# Side-chain replacements in a nanobody against KhpA

The binder, a nanobody, covered a surface of the RNA-binding protein KhpA (from unclassified Candidatus Dependentiae) where helices, a short loop and a strand met. All structures and binding effects described here were predicted by computation, and none was measured.

Target sequence, possibly a single domain of the protein: MIKDLVEYTIKKIVEEPEKVSVIETQEGKRIVLEVRVASVDVGKVIGKEGRTIKALRNMVSALSEKDSEFLLDVVEAK

Starting nanobody: QVQLQESGGGLVQAGGSLRLSCAASGSIISILATDWDRQAPGKQRELVATIFSDGSTEYADSVKGRFTISRDNAKNTVYLQMNSLKPEDTAVYYCNADILISRRTILMYWGQGTQVTVSS

Backbone model:
Amino acid sequence: MIKDLVEYTIKKIVEEPEKVSVIETQEGKRIVLEVRVASVDVGKVIGKEGRTIKALRNMVSALSEKDSEFLLDVVEAK
Amino acid sequence: QVQLQESGGGLVQAGGSLRLSCAASGSIISILATDWDRQAPGKQRELVATIFSDGSTEYADSVKGRFTISRDNAKNTVYLQMNSLKPEDTAVYYCNADILISRRTILMYWGQGTQVTVSS
Repeated sequence: MIKDLVEYTIKKIVEEPEKVSVIETQEGKRIVLEVRVASVDVGKVIGKEGRTIKALRNMVSALSEKDSEFLLDVVEAK
Repeated sequence: QVQLQESGGGLVQAGGSLRLSCAASGSIISILATDWDRQAPGKQRELVATIFSDGSTEYADSVKGRFTISRDNAKNTVYLQMNSLKPEDTAVYYCNADILISRRTILMYWGQGTQVTVSS
């Protein structure tokens, strides 16, 4: 659902889409989406001045249920 | 670890002002973007204002001209100055930020929220 949309979107903007994964973890009321990308792609997910990662977060917020709290973390894939 | 702490909420009469603070602490390389969101009871969370790393700002139409977001990089603190407050501004206000904690790791952090109540 939201995880799949985030994964799809990230794969469209990165250089190495085959290394993209999104792991969803429920931590109480908080849902953590951990986006893993290749090292070369971390900057692409951030975007200039952080605008791309902010846009991704806004997308997640707009699609989330009332009272859901989503975190969107970006880490380098091993 | 990084923590965001909001402060400055309270009860204020319509037409009044409040200034919210969002202080970041912990191991931080840089703060990329910071938002203020708000959520009224029974409503969906609403984006209020954003400040980006270059200092540019964006506002929801409902608060333009009344609210101002600003940043003090020396204190890792973002402010929301709220003027001409209306009862419909009553909500819990949350800050959230994208924070670079290492060269290739960006984590999102949320504060606990601070209540703003505007009486008519």

Residues are numbered sequentially along each chain, without an antibody numbering scheme. At the start, the binder's CDR2 faced target Glu49, Arg51 and Lys54, while CDR3 ran along the target strand from Leu71 to Glu76. Each trial was compared with the baseline, the best design up to that point.

## Trial 1: Ile106Phe

In the Ile106Phe variant, predicted recognition of the target was intact. Like isoleucine, the CDR3 phenylalanine lay against target Ile46 and Val74 and made a backbone hydrogen bond with Val74. It also reached target Ile53, but binder Leu32 lost touch with Ile46. The ring apparently fitted this hydrophobic patch without net benefit, and the baseline stood.

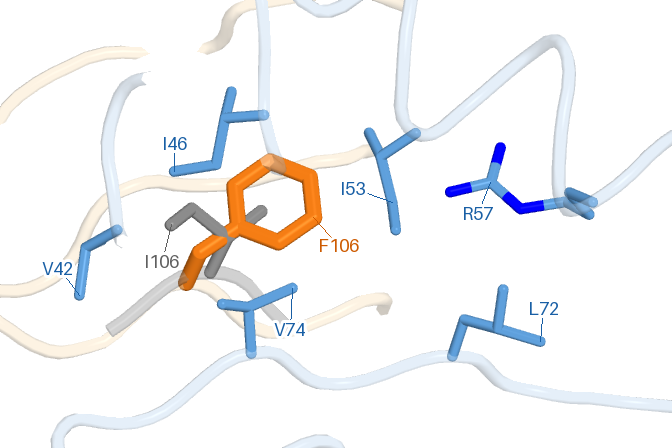
Ile106Phe near target Ile46, Ile53 and Val74, with the old side chain gray, the new one orange and target residues blue. Here and below, any dashes link polar atoms that lie close in one sampled model; the text goes by what most predictions agree on, which may be fewer bonds.

## Trial 2: Ser56Trp

Computed binding for Ser56Trp was essentially unaltered. The CDR2 serine had hydrogen-bonded to target Arg51, whereas tryptophan rested against it. Aromatic rings pair well with arginine, so one useful contact may have replaced another. The baseline was unchanged.

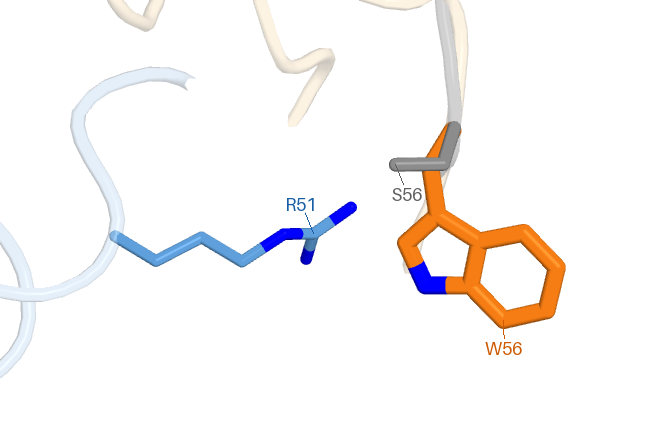
Ser56Trp beside target Arg51.

## Trial 3: Ile106Leu

Under Ile106Leu, predicted affinity moved sharply upward. Leucine kept the same contacts with target Ile46 and Val74, including the backbone bond. Elsewhere, binder Leu32 moved from Ile46 to target Glu49 and Gly50, and framework Arg45 met target Glu69.

The contacts did not readily explain so large a gain, although leucine branches farther from the backbone and may have fitted the patch more comfortably. This became the baseline.

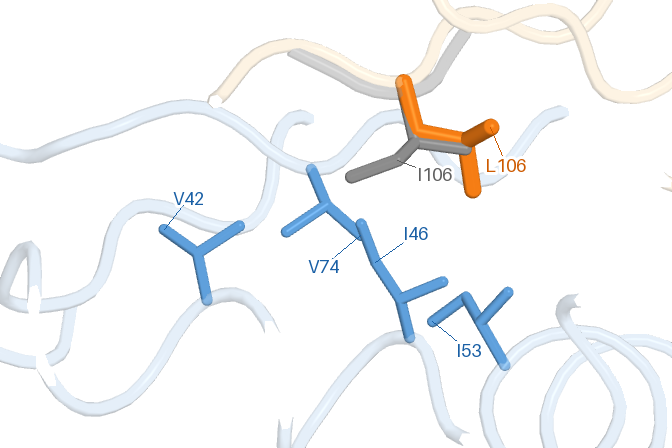
Ile106Leu among target Val42, Ile46, Ile53 and Val74.

## Trial 4: Phe52Leu, Ser56Trp and Arg104Tyr

Following Phe52Leu, Ser56Trp and Arg104Tyr, the binder was predicted to bind more strongly. In CDR3, Tyr104 kept arginine's contacts with target Ser39, Val42 and Glu76 and added a backbone hydrogen bond with Glu76. In CDR2, Leu52 stayed against target Arg51 but left Lys54, and Trp56 only grazed Arg51. Binder Asp54 took over from Glu58 as the salt-bridge partner of Arg51.

The added backbone bond may have helped, but no single replacement could be credited. All three entered the baseline.

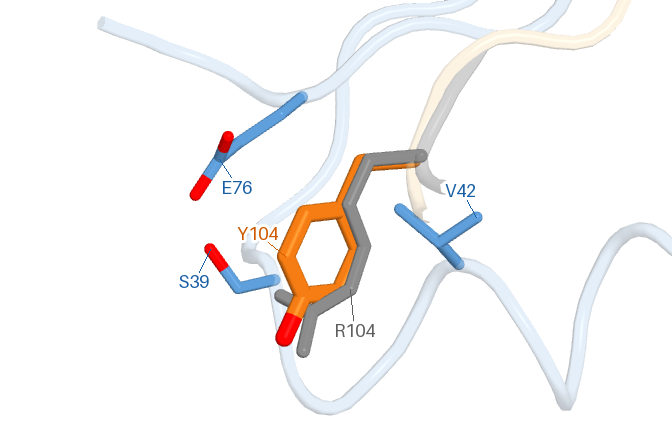
Arg104Tyr with target Ser39, Val42 and Glu76.

## Trial 5: Leu107Asp

Checked in silico, Leu107Asp looked like a major downgrade. The CDR3 leucine had rested on target Asp73. Aspartate kept that contact but brought two negative charges together, and their repulsion was the likely cause. Leu107 was retained.

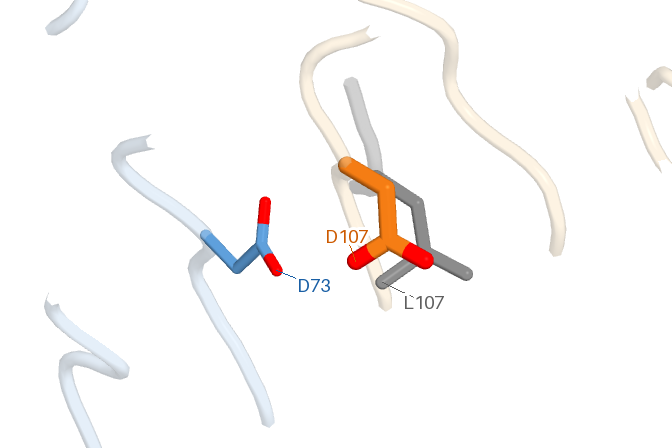
Leu107Asp next to target Asp73.

## Trial 6: Asp54Tyr

With Asp54Tyr in the binder, the modelled complex was much less stable. The CDR2 aspartate had touched target Glu49 and formed a salt bridge with Arg51. Tyrosine lay against both but could not supply the charge, and binder Leu52 lost its contact with Arg51. Packing seemed a poor substitute for the ion pair, so Asp54 stayed.

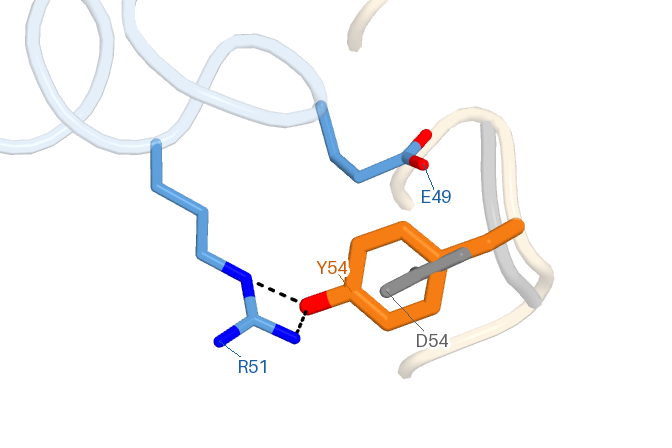
Asp54Tyr with target Glu49 and Arg51.

## Trial 7: Tyr104His

The Tyr104His variant recognized the target about as well as the baseline in the prediction. Histidine kept the contact with target Val42 and the backbone bond with Glu76. It gave up packing against Ser39 and Glu76 but made another hydrogen bond to Glu76, perhaps an even exchange. Tyr104 remained.

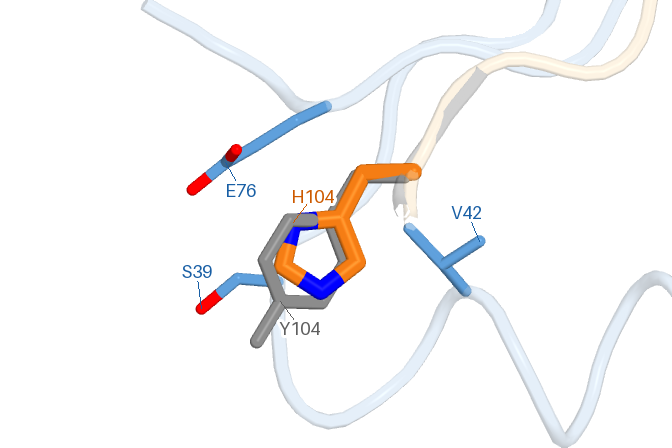
Tyr104His near target Ser39, Val42 and Glu76.

## Trial 8: Leu52Glu

Weaker binding was computed for Leu52Glu. Leucine had packed against target Arg51, but glutamate hardly reached it and formed no salt bridge. Binder Ser53 gained a hydrogen bond to the backbone of target Glu49, while Leu32 lost target Gly50. The position probably suited a nonpolar group better than an unpaired charge, and Leu52 was kept.

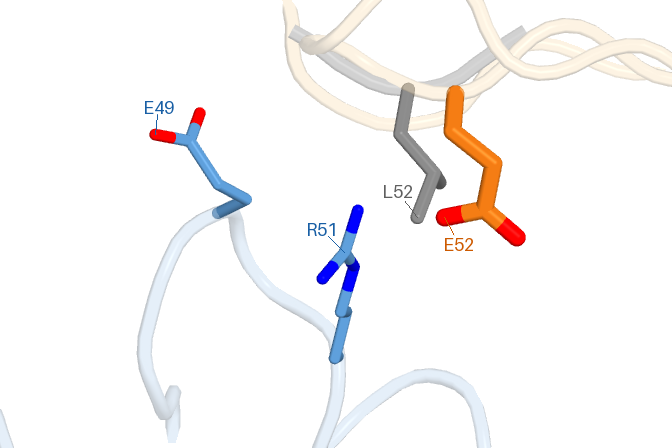
Leu52Glu near target Glu49 and Arg51.

## Trial 9: Leu32Ile and Met108Asn

Under Leu32Ile and Met108Asn, expected affinity rose substantially. In CDR1, Ile32 traded packing on target Gly50 for glancing contacts with Ile46, Glu49, Gly50 and Ile53. In CDR3, Asn108 dropped methionine's contact with target Arg57 but kept Leu71 and the backbone bond to Asp73.

Binder Asp35 and Leu52 now packed against target Lys54, and Ser53 gained a backbone bond with Glu49. The benefit may have come from this closer seating of neighboring residues, though the two replacements were not separated. Both were carried forward.

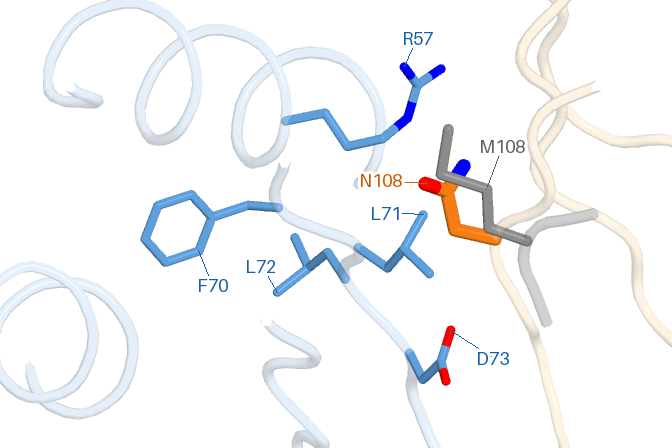
Met108Asn with target Arg57, Leu71, Leu72 and Asp73.

## Trial 10: Asp35Asn and Tyr104Ser

Following Asp35Asn and Tyr104Ser, predicted binding was far weaker. Asp35, in CDR1, had formed salt bridges with target Lys54 and Arg57, whereas neutral asparagine made no lasting contact. Ser104 hydrogen-bonded to target Glu76 but left Ser39 and Val42. Binder Glu58 picked up a salt bridge with Lys54, evidently too little to compensate. Either replacement could have contributed, and neither was kept.

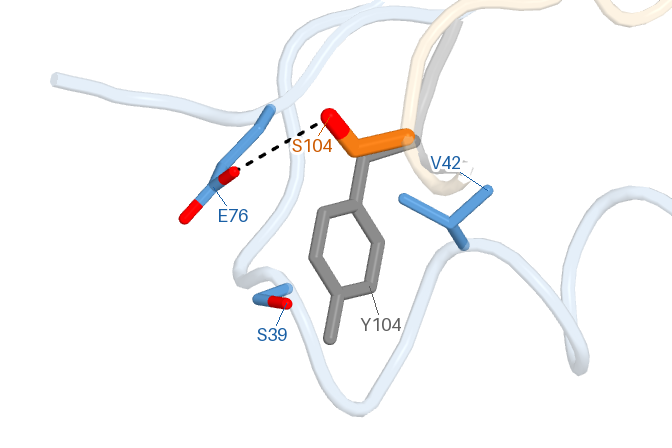
Tyr104Ser with target Ser39, Val42 and Glu76.

## Trial 11: Asp54Arg and Asn96Gln

Asp54Arg with Asn96Gln looked like a severe downgrade in silico. Binder Arg54 still touched target Glu49, without the former like-charge clash, but the salt bridge with Arg51 was gone. In CDR3, Gln96 packed against target Arg57 where asparagine had hydrogen-bonded. The result agreed with Asp54Tyr in suggesting a need for the acid, although Gln96 may have shared the blame. The baseline held.

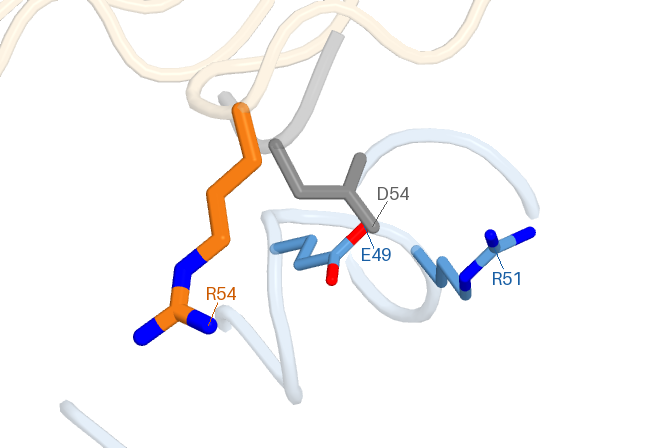
Asp54Arg near target Glu49 and Arg51.

## Trial 12: Asp98Ser

Once the binder acquired Asp98Ser, the complex was predicted to be more stable. The CDR3 aspartate had touched target Ile53 and formed a salt bridge with Arg57. Serine made only a hydrogen bond to Arg57, but new hydrogen bonds linked binder Thr50 to target Lys54, Asn96's backbone to Arg57, and Asn108 to the backbone of Leu72.

Binder Asp35 already paired with Arg57, so a second acid next to hydrophobic Ile53 may have cost more to bury than it returned. Ser98 joined the baseline.

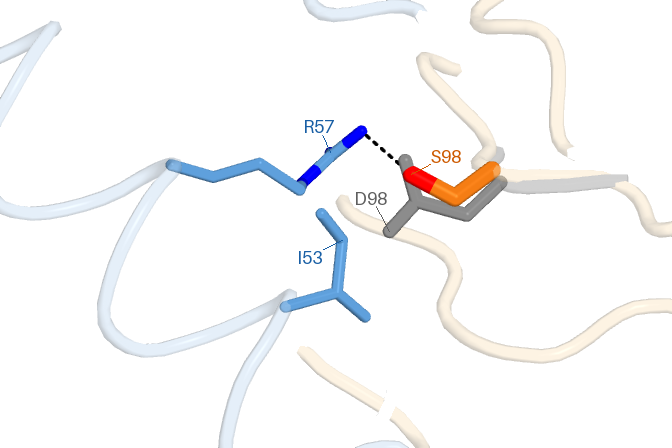
Asp98Ser beside target Ile53 and Arg57.

## Trial 13: Leu106Asn and Leu107Ile

In the variant with Leu106Asn and Leu107Ile, modelled recognition was much poorer. Asn106 kept target Ile46 and the backbone bond with Val74, and it hydrogen-bonded to Arg57. However, it lost leucine's packing against Ile53 and Val74, and binder Asp35 lost its salt bridge with Arg57. Ile107 still rested on target Asp73. A polar amide in the hydrophobic patch was the likelier culprit, though it was not tested alone. Both replacements were dropped.

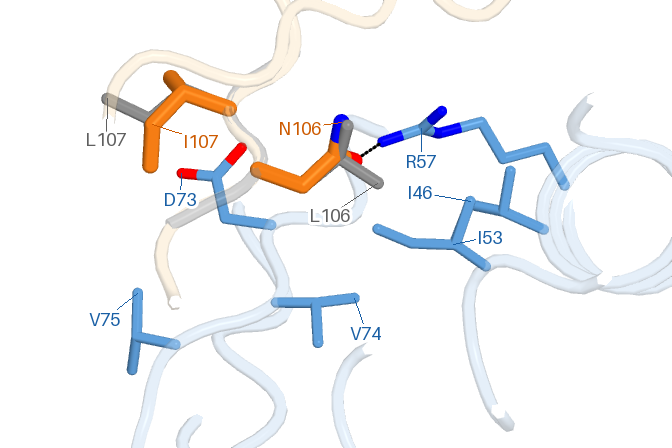
Leu106Asn and Leu107Ile near target Ile46, Ile53, Arg57, Asp73 and Val74.

## Trial 14: Ser53Glu, Thr105Ser and Asn108Phe

For Ser53Glu, Thr105Ser and Asn108Phe together, computed binding was far weaker. The binder shifted on the target. Ser53's hydrogen bonds with target Glu49 disappeared, and glutamate found no steady partner. Ser105 bonded to target Asp73, where threonine had only brushed Val74 and Val75. Phe108 left Leu71, Leu72 and Asp73 for target Leu56, Arg57, Val60 and Phe70, and binder Asp35 lost its salt bridge with Lys54.

Repulsion from Glu49 or the bulk of the new ring could have displaced the binder. The baseline was kept.

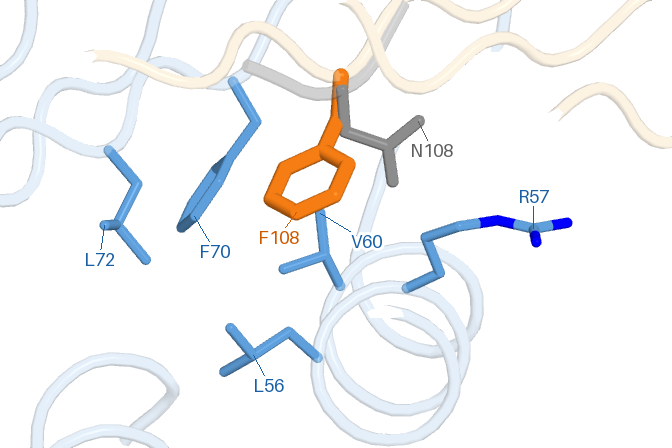
Asn108Phe near target Leu56, Arg57, Val60 and Phe70, with the old binder laid onto the new pose.

## Trial 15: Tyr104Arg and Asn108Met

Under Tyr104Arg and Asn108Met, predicted affinity hardly moved. Both restored starting residues. Arg104 kept tyrosine's contacts, including the backbone bond with target Glu76, and added hydrogen bonds to Ser39. Met108 lost the hydrogen bond to target Leu72 but added packing against Arg57 and Phe70. Unless opposing effects cancelled, neither Tyr104 nor Asn108 was essential by this stage. The baseline did not change.

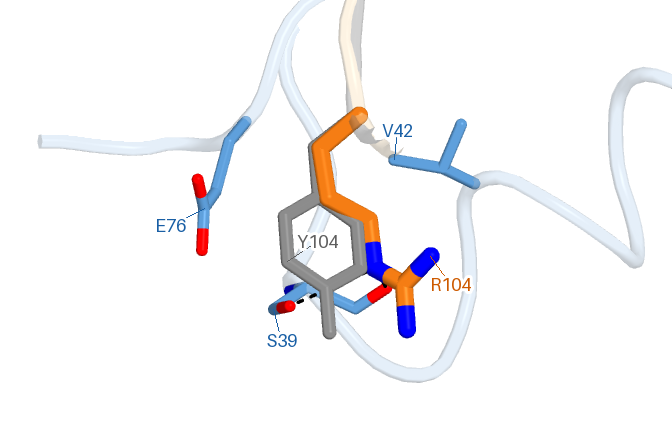
Tyr104Arg with target Ser39, Val42 and Glu76.

## Trial 16: Tyr104Trp

Following Tyr104Trp, the binder was expected to bind more weakly. Tryptophan made the same contacts with target Ser39, Val42 and Glu76. Farther away, binder Asn108 let go of target Leu72, and Ser53 lost a backbone bond with Glu49. The larger ring may have nudged the binder out of position, and it was not adopted.

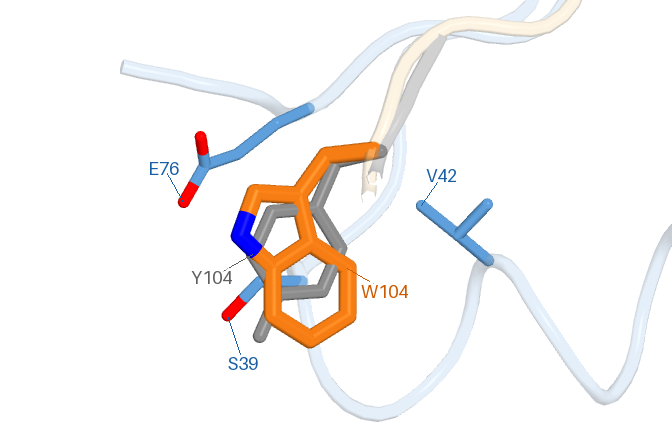
Tyr104Trp against target Ser39, Val42 and Glu76.

## Trial 17: Thr105Asn and Leu107Tyr

Checked in silico, Thr105Asn with Leu107Tyr looked like a wash. Where threonine had barely reached the strand, Asn105 packed against target Val75 and hydrogen-bonded to the backbone of Glu76. Tyr107 kept target Asp73 and added Val75. The loss of binder Thr50's hydrogen bond to target Lys54 may have offset these gains. The baseline stood.

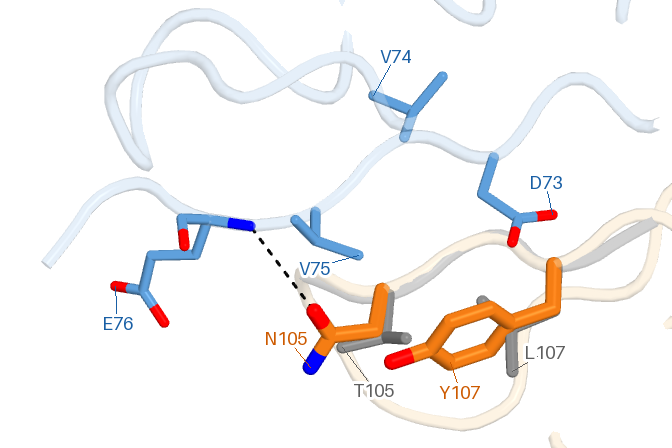
Thr105Asn and Leu107Tyr along target Asp73, Val74, Val75 and Glu76.

## Trial 18: Asp35Leu

With Asp35Leu, the predicted complex was far less stable. The salt bridges with target Lys54 and Arg57 vanished, and the binder took a different pose, with Leu35 against target Ala62 and Leu63. This single replacement suggested that the acid anchored the binder, in keeping with the trial containing Asp35Asn. Asp35 was retained.

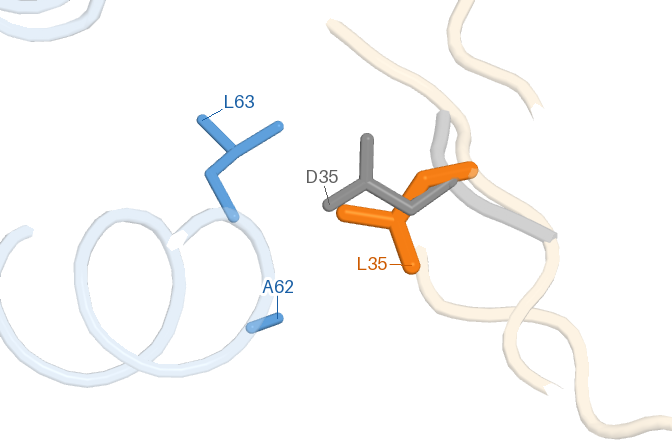
Asp35Leu near target Ala62 and Leu63, with the old binder laid onto the new pose.

## The resulting design

The best design came from trial 12 and carried Leu32Ile, Phe52Leu, Ser56Trp, Asp98Ser, Arg104Tyr, Ile106Leu and Met108Asn. It was predicted to bind far better than the starting nanobody, with a confidently modelled interface.

Final sequence: QVQLQESGGGLVQAGGSLRLSCAASGSIISIIATDWDRQAPGKQRELVATILSDGWTEYADSVKGRFTISRDNAKNTVYLQMNSLKPEDTAVYYCNASILISRYTLLNYWGQGTQVTVSS

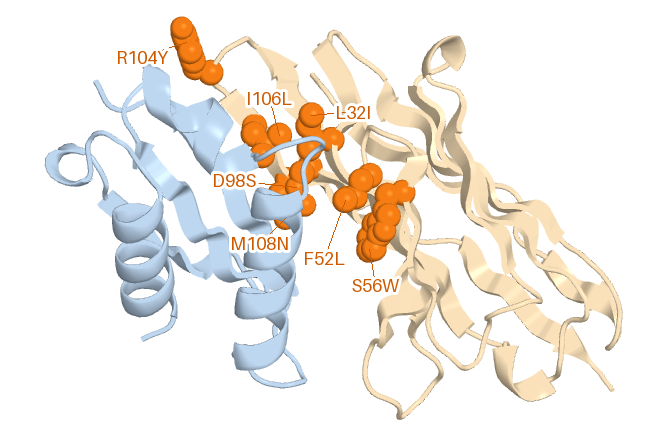
The final complex, with the target pale blue, the binder pale orange and side chains that differ from the start as orange spheres.

## What this target wants from a binder

The predictions favored two well-placed acids: binder Asp35 against target Lys54 and Arg57, and binder Asp54 against Arg51. Every trial that removed either fared much worse. More negative charge was not generally useful, since serine beat aspartate at binder position 98 and leucine beat glutamate at 52. Binder Ser53 supplied hydrogen bonds to target Glu49.

Along the target strand, the predictions favored CDR3 backbone bonds to Asp73, Val74 and Glu76, with leucine at binder position 106 against target Ile46, Ile53 and Val74. Position 104 accepted tyrosine or histidine, and arginine in a paired trial. Position 107 suited an uncharged residue such as leucine, and 108 accommodated asparagine or methionine.

The predictions argued against an acid at binder position 107, facing target Asp73, and against tryptophan at 104. On the weaker evidence of combined replacements, they also discouraged a polar residue at 106, glutamate at 53, serine at 104 and phenylalanine at 108.